# Nanobody design against an AbiEi antitoxin

The target is a Bacteroidota transcriptional regulator, the AbiEi antitoxin of a type IV toxin-antitoxin system.

Target sequence: MILPFQSQPISHQVLMSLLKDYKRPNDKINELVKDDKLIPLKRGVYIWNSAQQPENFTIANALYGPSYISVESALSFHSIIPEQVFGITSMTTKQSKVFDNRICRFEYKHLTTPYFSFGIKQEKLREDQFALVACSEKALFDKIITTSGILFRSEQAASEFLLENMRMDEEQLKSFDIEMMQSWIIDAPKKESLSFTIKAIEKL

Starting nanobody, numbered sequentially along the chain: QVQLQESGGGLVQPGGSLRLSCAASGDILSFSQLGWYRQSPGKQRELVATINFAGLTFHVYSVKGRFTISRENAKNAWYLQMNSLKPEDTGVYYCHADDSDDDDSWGQGTQVTVSS

The predicted pose of the binder on its target:
Amino acid sequence: MILPFQSQPISHQVLMSLLKDYKRPNDKINELVKDDKLIPLKRGVYIWNSAQQPENFTIANALYGPSYISVESALSFHSIIPEQVFGITSMTTKQSKVFDNRICRFEYKHLTTPYFSFGIKQEKLREDQFALVACSEKALFDKIITTSGILFRSEQAASEFLLENMRMDEEQLKSFDIEMMQSWIIDAPKKESLSFTIKAIEKL
Amino acid sequence: QVQLQESGGGLVQPGGSLRLSCAASGDILSFSQLGWYRQSPGKQRELVATINFAGLTFHVYSVKGRFTISRENAKNAWYLQMNSLKPEDTGVYYCHADDSDDDDSWGQGTQVTVSS
């Protein structure tokens, strides 16, 4: 018998209900973990070890929320930067946290509302797999905001960060929605750095 | 902690319909799974249906085709439409949200009674 939830994370409570016909469902869960059929992600959250295993972005959304994928993870997803990124970084309104499990390292960085809520999109990763991911503009802003030591005092500094440090794709940067980005700044930290970033993008 | 409140329970004849609602005090989009459970007299609480943030649903076999879970993100609410009710559907129905960093959230329950 194939149990449901093969392509999404499953909570302990749902799992106990699915296994209710076993005399000791908690013992069955422990057996499934020992037999490498069930992978614990954190206390009370699991995935089946199967070919339909959830996408890592989907796991990240389920593991700690409210949250969305951002910074290098989202920039790489949108092909803005050339590097592949193996750890997953998300933004959240809750306290910053890290989960380092068998699947990968999941990092969550704190942002406040209303800025947190801007630029979040639901992305289809494959059939029946979705994740909340920052759009490219928001992923860039989140990177600047959440990285200690990034402060721009000039358009040139911002341009060097975008093109030399991050090696962002110039053609895609030219397509960024400047009006939308400008509308976010009043609610964001590092306003001067973000403003210089917009100016650098406008000159491309 | 998110607070959950069920409504919509009541007494109904076999073959009838009820719509249960769960109202949440917080943003439901961030929960990995929302659900409905029920507890019949003398039995353990059992899963009825789940829905994830993308709208993917699961219904247990005994209710598939009769019950439909749905969600309304803008209202921070989710629902259980129960059609073709049978006496064996009688029980207390609880809404449930899987809180990713705390214990799960449960409503206090709403009674559904299906009898002539």
């Amino acid at each position: 018998m194939i149990l449901p939830f093969q392509s999404q994370p499953i909570s302990h409570q749902v799992l106990m209900s699915l296994l209710k016909d076993y005399k000791r469902p908690n013992d069955k869960i422990n057996e499934l973990v020992k037999d490498d059929k069930l992978i614990p992600l954190k206390r009370g959250v699991y995935i089946w070890n199967s070919a339909q295993q959830p996408e890592n972005f989907t796991i990240a959304n389920a593991l700690y929320g409210p949250s969305y994928i951002s910074v290098e993870s989202a920039l790489s997803f949108h092909s803005i930067i050339p590097e592949q990124v193996f750890g997953i970084t998300s933004m959240t309104t809750k306290q910053s946290k890290v989960f380092d499990n068998r699947i990968c390292r999941f990092e969550y960085k704190h942002l406040t509302t209303p800025y947190f809520s801007f630029g979040i999109k639901q992305e289809k990763l494959r059939e029946d797999q979705f994740a909340l991911v920052a759009c490219s503009e928001k992923a860039l802003f989140d990177k600047i905001i959440t990285t200690s030591g990034i402060l721009f005092r000039s358009e040139q500094a911002a341009s060097e960060f975008l093109l030399e440090n991050m090696r962002m794709d110039e053609e895609q940067l030219k397509s960024f929605d400047i009006e939308m980005m400008q509308s976010w700044i009043i609610d964001a930290p590092k306003k001067e750095s973000l403003s210089f970033t917009i100016k650098a993008i406008e000159k491309l | 902690q998110v607070q959950l409140q069920e409504s919509g329970g009541g007494l109904v004849q076999p073959g009838g319909s009820l719509r249960l609602s769960c109202a949440a005090s917080g943003d439901i989009l961030s929960f990995s799974q929302l659900g409905w459970y029920r507890q019949s007299p003398g039995k353990q609480r059992e899963l009825v249906a789940t829905i994830n943030f993308a709208g993917l649903t699961f219904h247990v076999y005994s209710v598939k085709g009769r019950f439909t879970i749905s969600r309304e993100n803008a209202k921070n609410a989710w629902y259980l439409q129960m059609n073709s009710l049978k006496p064996e559907d009688t029980g207390v129905y609880y809404c449930h949200a899987d809180d990713s960093d705390d214990d799960d959230s449960w409503g206090q329950g709403t009674q559904v009674t299906v009898s002539s």

All structures and binding effects here are computed, not measured.

## Round 1: L56E/F58M/S100G

In the binder's CDR2, L56 rests against target D128, and F58 against target P4 and F5. In CDR3, S100 contacts target L63 and Y64 and hydrogen-bonds to K42 and G65.

With L56E/F58M/S100G, predicted binding suffers, and the starting design remains the baseline. The variant has no reliable placement. Charge repulsion near target D128, a lost aromatic ring or a looser CDR3 could each contribute.

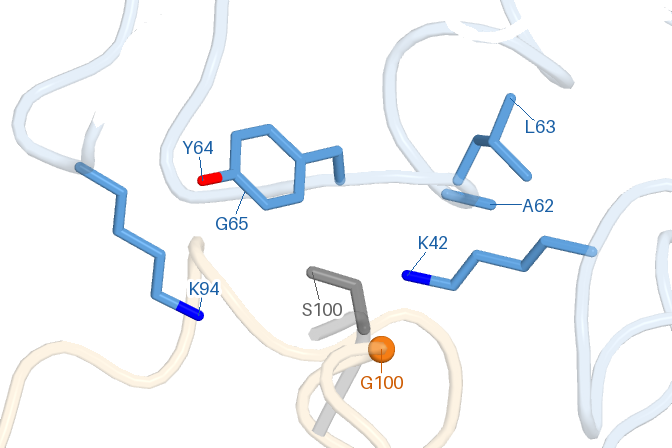
S100G near target K42, L63, Y64 and G65, with the old side chain gray, the new one orange and target residues blue. The close-ups each come from a single predicted structure, whose polar contacts are dashed; the discussion ignores those that don't recur across predictions.

## Round 2: D98Y

CDR3 residue D98 lies against target S11.

The D98Y variant is predicted to bind about as strongly, so the baseline stays. Tyrosine meets the same serine, while framework E46 loses its salt bridge to target K20. The acid at 98 appears dispensable, but the ring finds no new partner.

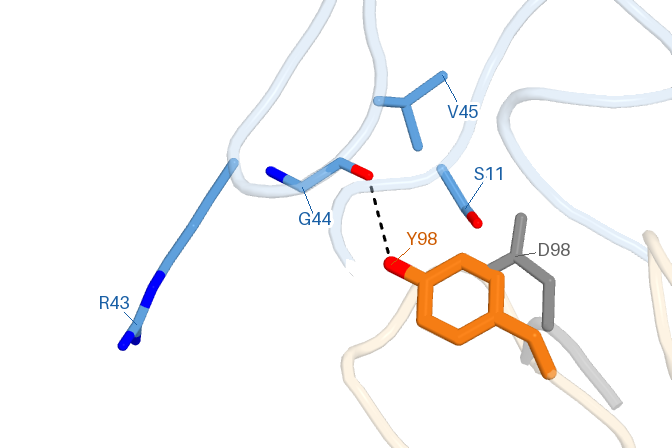
D98Y with target S11, R43, G44 and V45.

## Round 3: L56I/D99G/D101N

Binder L56 touches target D128. CDR3 residues D99 and D101 form salt bridges with target K94, and D101 also contacts Y64.

Predicted affinity for L56I/D99G/D101N goes down, and it is dropped. Its position on the target is uncertain. Removing the acids facing the lysine is a plausible cause, though no substitution is tested alone.

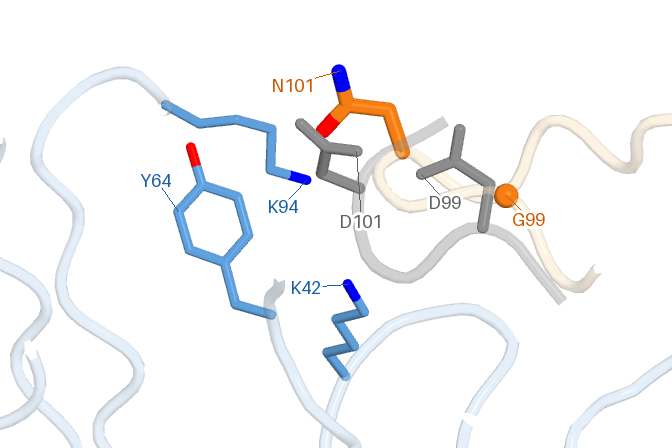
D101N and D99G with target K42, Y64 and K94.

## Round 4: S100I

Binder S100 sits against target L63 and Y64, hydrogen-bonding to the G65 backbone and, through its own backbone, to K42.

Relative to the baseline, S100I is predicted to make a poorer binder and is not kept. No dependable pose emerges. Isoleucine is branched and lacks a hydroxyl, so it probably fits badly where a small polar residue approaches the target's backbone.

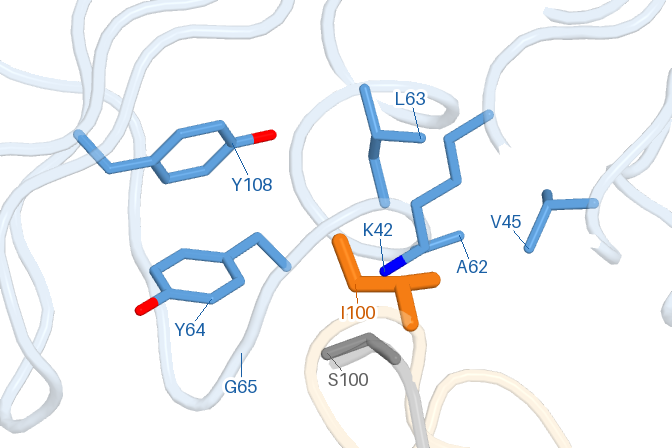
S100I laid onto the earlier design's pose, with target K42, L63, Y64 and G65.

## Round 5: L56Y

In CDR2, L56 has target D128 as its partner.

With L56Y, predicted binding improves, and this becomes the baseline. Tyrosine lies against target F5 and Q8 instead, where a broad ring probably finds better packing than leucine does beside an acid. The predicted gain comes although binder S32 loses target A62 and binder S100 loses its bond to target G65.

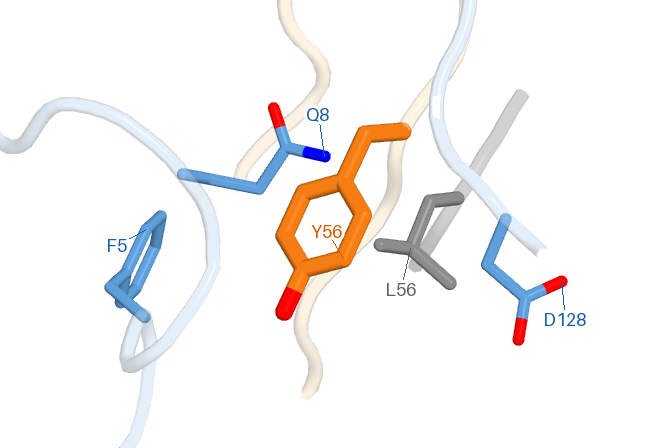
L56Y with target F5, Q8 and D128.

## Round 6: L29F/F53L/A54N

CDR1 residue L29 grazes target G65 and P66. In CDR2, F53 now rests on target N61 and A62, and A54 just reaches target Q122.

The L29F/F53L/A54N variant is predicted to bind more strongly and becomes the baseline. Binder F29 and L53 make only glancing contacts, but N54 nestles against target Q8 and F130, hydrogen-bonding to Q8 and the F130 backbone. Binder Y56 gains a bond to the target F5 backbone, and S100 recovers its bond to target G65. These polar contacts may explain the predicted gain, but credit belongs to the whole set.

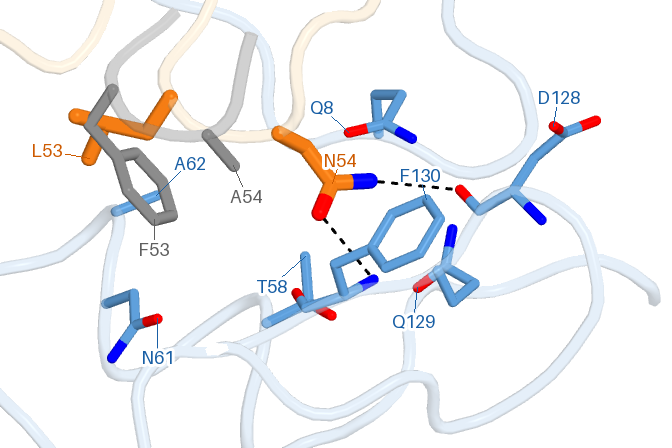
A54N and F53L with target Q8, N61, A62 and F130.

## Round 7: Y56F

Binder Y56 lies against target F5 and Q8 and hydrogen-bonds to the F5 backbone.

Predicted affinity for Y56F goes down, so tyrosine stays. Phenylalanine keeps the ring contacts but loses the hydrogen bond, and binder N54 no longer packs against target Q8. Since only the hydroxyl is removed, it likely helps anchor this part of CDR2.

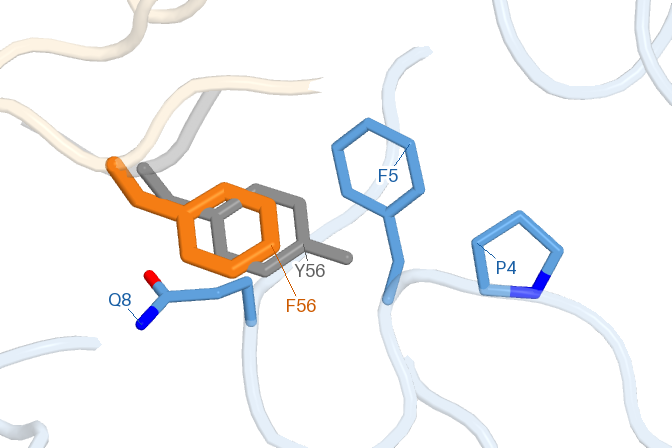
Y56F with target P4, F5 and Q8.

## Round 8: Y56H

This substitution replaces the same CDR2 tyrosine, with its packing and hydrogen bond at target F5 and its contact with Q8.

Relative to the baseline, Y56H is predicted to make a far poorer binder and is discarded. The variant cannot be placed with confidence. Histidine can hydrogen-bond, but its smaller, more polar ring probably matches neither tyrosine's reach nor its packing.

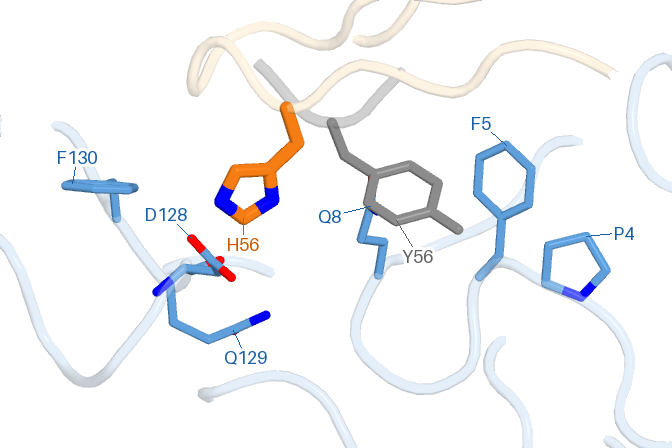
Y56H with target P4, F5, Q8 and F130.

## Round 9: F29Y/L53S/D101T

Binder F29 brushes target G65 and P66, and L53 brushes target N61 and A62. Binder D101 contacts target Y64 and now forms a salt bridge with K97.

With F29Y/L53S/D101T, predicted binding suffers badly, and the baseline stands. The pose is unresolved. As in round 3, the acid at 101 is removed, which suggests that it matters without isolating its effect.

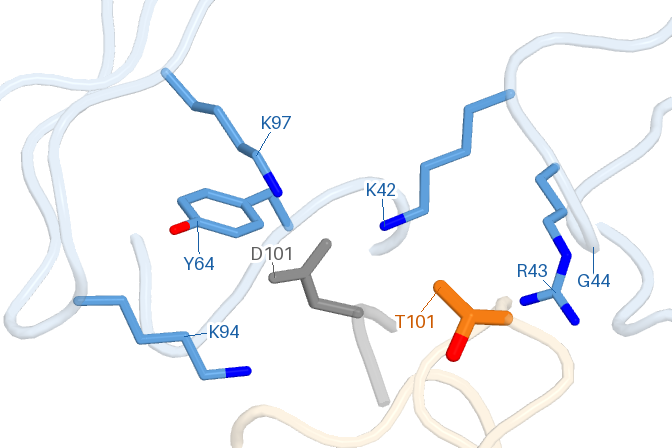
D101T laid onto the earlier design's pose, with target Y64, K94 and K97.

## Round 10: N52E/D98G/S100D

CDR2 residue N52 hydrogen-bonds to target Q8, and CDR3 residue D98 to target S11. Binder S100 touches target Y64 and bonds to K42 and G65.

The N52E/D98G/S100D variant is expected to bind far less strongly and is dropped. The binder shifts, and its D100 forms salt bridges with target K42 and K94. However, binder E52 and G98 make no lasting contact, N54 loses its bond to target Q8, and framework contacts with target Q13 and S17 disappear. The new charge pairs seem unable to offset these losses.

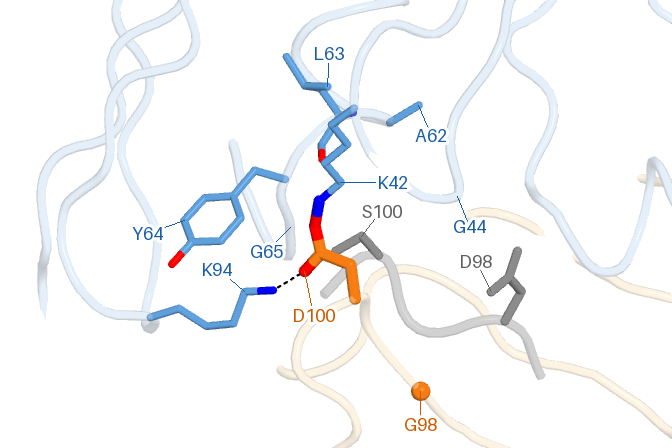
S100D and D98G with target K42, G44, Y64 and K94.

## Round 11: F29G/N54Y/H96N

Binder F29 skims target G65 and P66, N54 hydrogen-bonds to target Q8 and F130, and CDR3 residue H96 rests on target Q13.

Predicted affinity for F29G/N54Y/H96N goes down, leaving the baseline unchanged. Binder Y54 bonds to target N61 and the F130 backbone and contacts Q122 and A131, but leaves Q8. Binder G29 and N96 have no stable partners, Y56 loses target F5, and D98 loses its bond to target S11. The tyrosine's new contacts apparently fail to compensate.

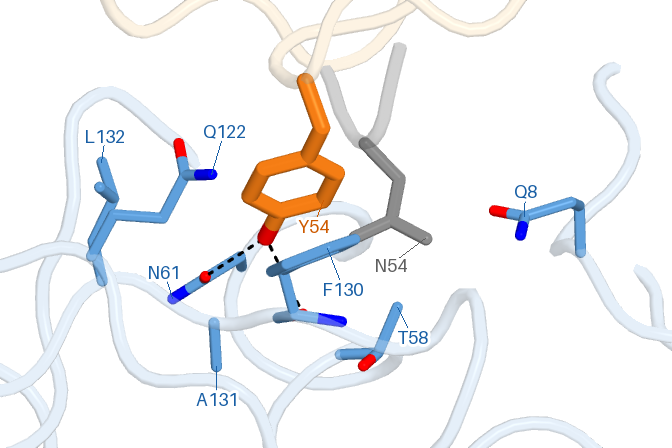
N54Y with target Q8, N61, Q122, F130 and A131.

## Round 12: S32Y/D98L/D103E

CDR1 residue S32 touches target A62. In CDR3, D98 contacts and hydrogen-bonds to target S11, while D103 has no consistent partner.

Relative to the baseline, S32Y/D98L/D103E is predicted to make a far better binder and is carried forward. Binder Y32 lies against target K42 and V45, L98 meets target Q13, and E103 remains unengaged. Binder F29 settles onto target P66 and S30 bonds to target K94, although N54 leaves target F130 and framework Y37 leaves target Q13. Added nonpolar packing and a better-seated CDR1 are likely reasons, with individual contributions unknown.

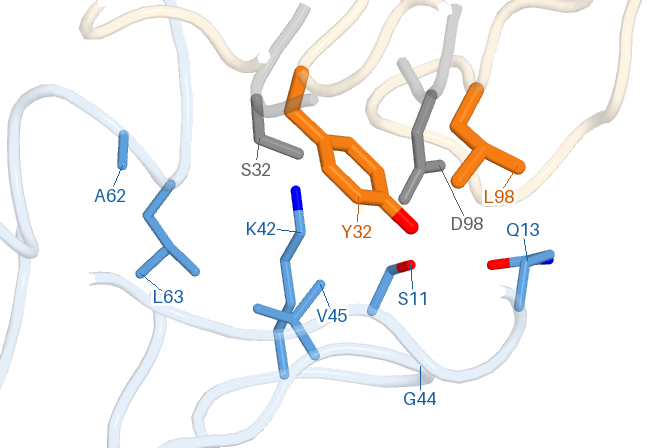
S32Y and D98L with target S11, Q13, K42 and V45.

## Round 13: F29K/L53Y/Y56R

Binder F29 rests on target P66, L53 on target A62 and Y64, and Y56 on target F5 and Q8, with its bond to the F5 backbone.

With F29K/L53Y/Y56R, predicted binding suffers greatly, so the baseline holds. No trustworthy pose results. Losing Y56 is a likely factor given rounds 7 and 8, though the charge at 29 or bulk at 53 may also hurt.

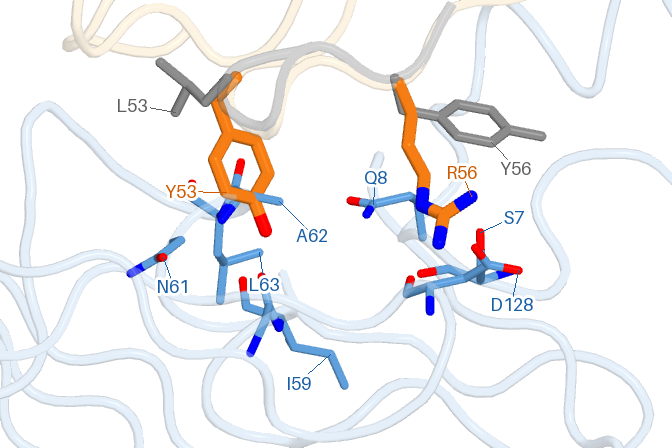
Y56R and L53Y laid onto the earlier design's pose, with target Q8, N61 and A62.

## Round 14: N52Q/N54I/Y56R

Binder N52 and N54 hydrogen-bond to target Q8. N54 also bonds to the target T58 backbone and touches N61 and A62, while binder Y56 engages target F5 and Q8.

The N52Q/N54I/Y56R variant is predicted to bind much less strongly and is set aside. Its placement is uncertain. Changing all these neighbors together plausibly dismantles the hydrogen-bond network around target Q8.

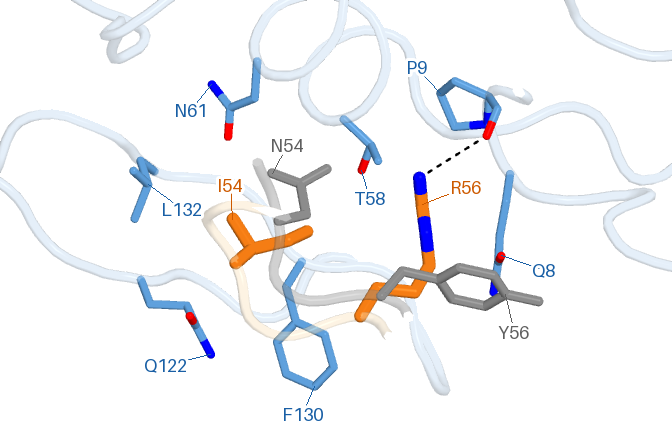
Y56R and N54I with target Q8, T58 and N61.

## Round 15: T50L

CDR2 residue T50 makes only faint contact with target F5 and V14.

Predicted affinity for T50L goes down, and threonine is retained. Leucine does pack against target F5, but the binder shifts. Its Y32 moves from target K42 to N61 and A62, and its S30 loses target K94. The extra bulk probably buys local contact at the expense of CDR1's fit.

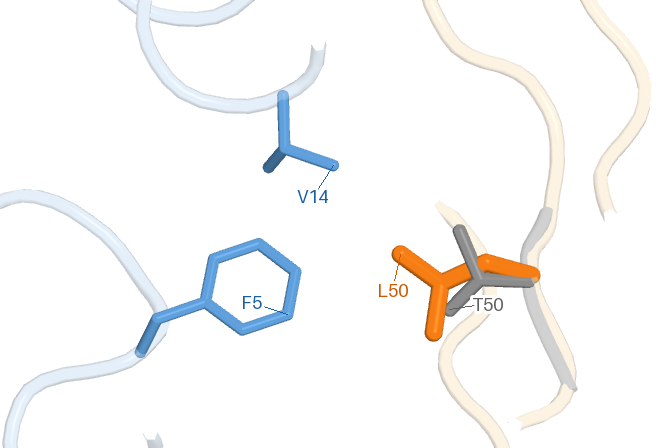
T50L with target F5 and V14, the old binder laid onto the new pose.

## Round 16: Y32F/L98F/D102T

Binder Y32 contacts target K42 and V45, L98 contacts target Q13, and CDR3 residue D102 forms a salt bridge with target R43.

Relative to the baseline, Y32F/L98F/D102T is predicted to make a poorer binder and is not adopted. In a shifted pose, binder F32 meets target P9, I10, S11 and A62, and F98 meets target S11, G44 and V45. Binder T102 has no persistent partner, and S30 loses target K94. The lost salt bridge and the rearrangement may both contribute.

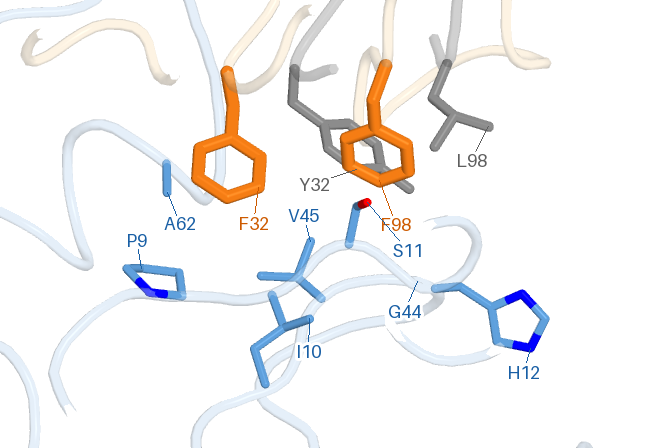
Y32F and L98F with target P9, I10, S11, V45 and A62.

## Round 17: F29H

In CDR1, F29 sits against target P66.

With F29H, predicted binding is essentially unaffected, and the baseline stays. Histidine keeps the proline contact, suggesting that either flat ring serves. Binder D99 gains a salt bridge to target K94 without a clear benefit.

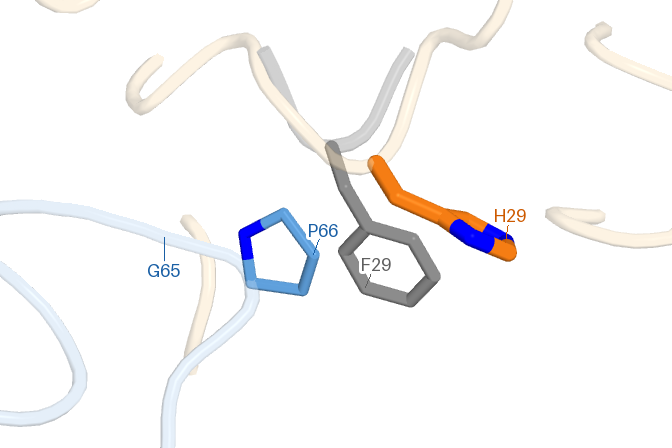
F29H with target G65 and P66.

## The final design and what the target favors

The best design is that of round 12, carrying L29F/S32Y/F53L/A54N/L56Y/D98L/D103E. It has a confidently modelled interface and is predicted to bind far better than the start.

Final sequence: QVQLQESGGGLVQPGGSLRLSCAASGDIFSFYQLGWYRQSPGKQRELVATINLNGYTFHVYSVKGRFTISRENAKNAWYLQMNSLKPEDTGVYYCHALDSDDEDSWGQGTQVTVSS

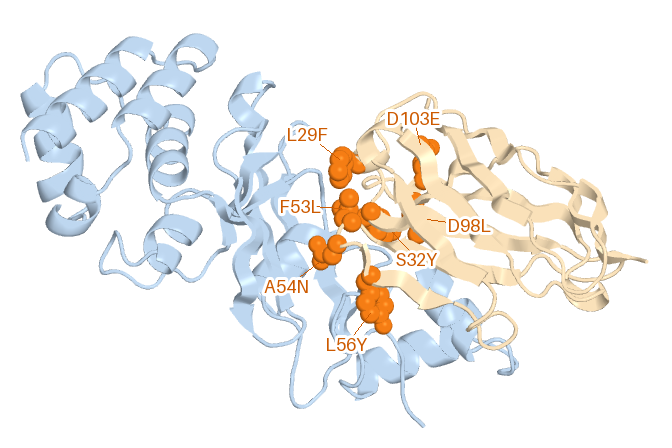
The final complex, with the target pale blue, the binder pale orange and side chains that differ from the start as orange spheres.

The predictions most clearly favor tyrosine at binder position 56, with its ring against target F5 and Q8 and its hydroxyl available to the F5 backbone. Around it, the favored arrangement has binder N52 and N54 bonding to target Q8, and binder F58 covering the nonpolar patch of target P4, F5, V14 and L18.

They also favor binder Y32 against target K42 and V45 together with L98 at target Q13, and accept either phenylalanine or histidine at 29 against target P66. Binder acids D101 and D102 complement target K97 and R43, although the evidence for them comes from combined substitutions.

The predictions argue against replacing binder Y56, putting a bulky hydrophobe at 50 or 100, or stripping out those CDR3 acids. They also disfavor new contacts that displace the binder, since every variant seen to shift the pose is predicted to bind less well.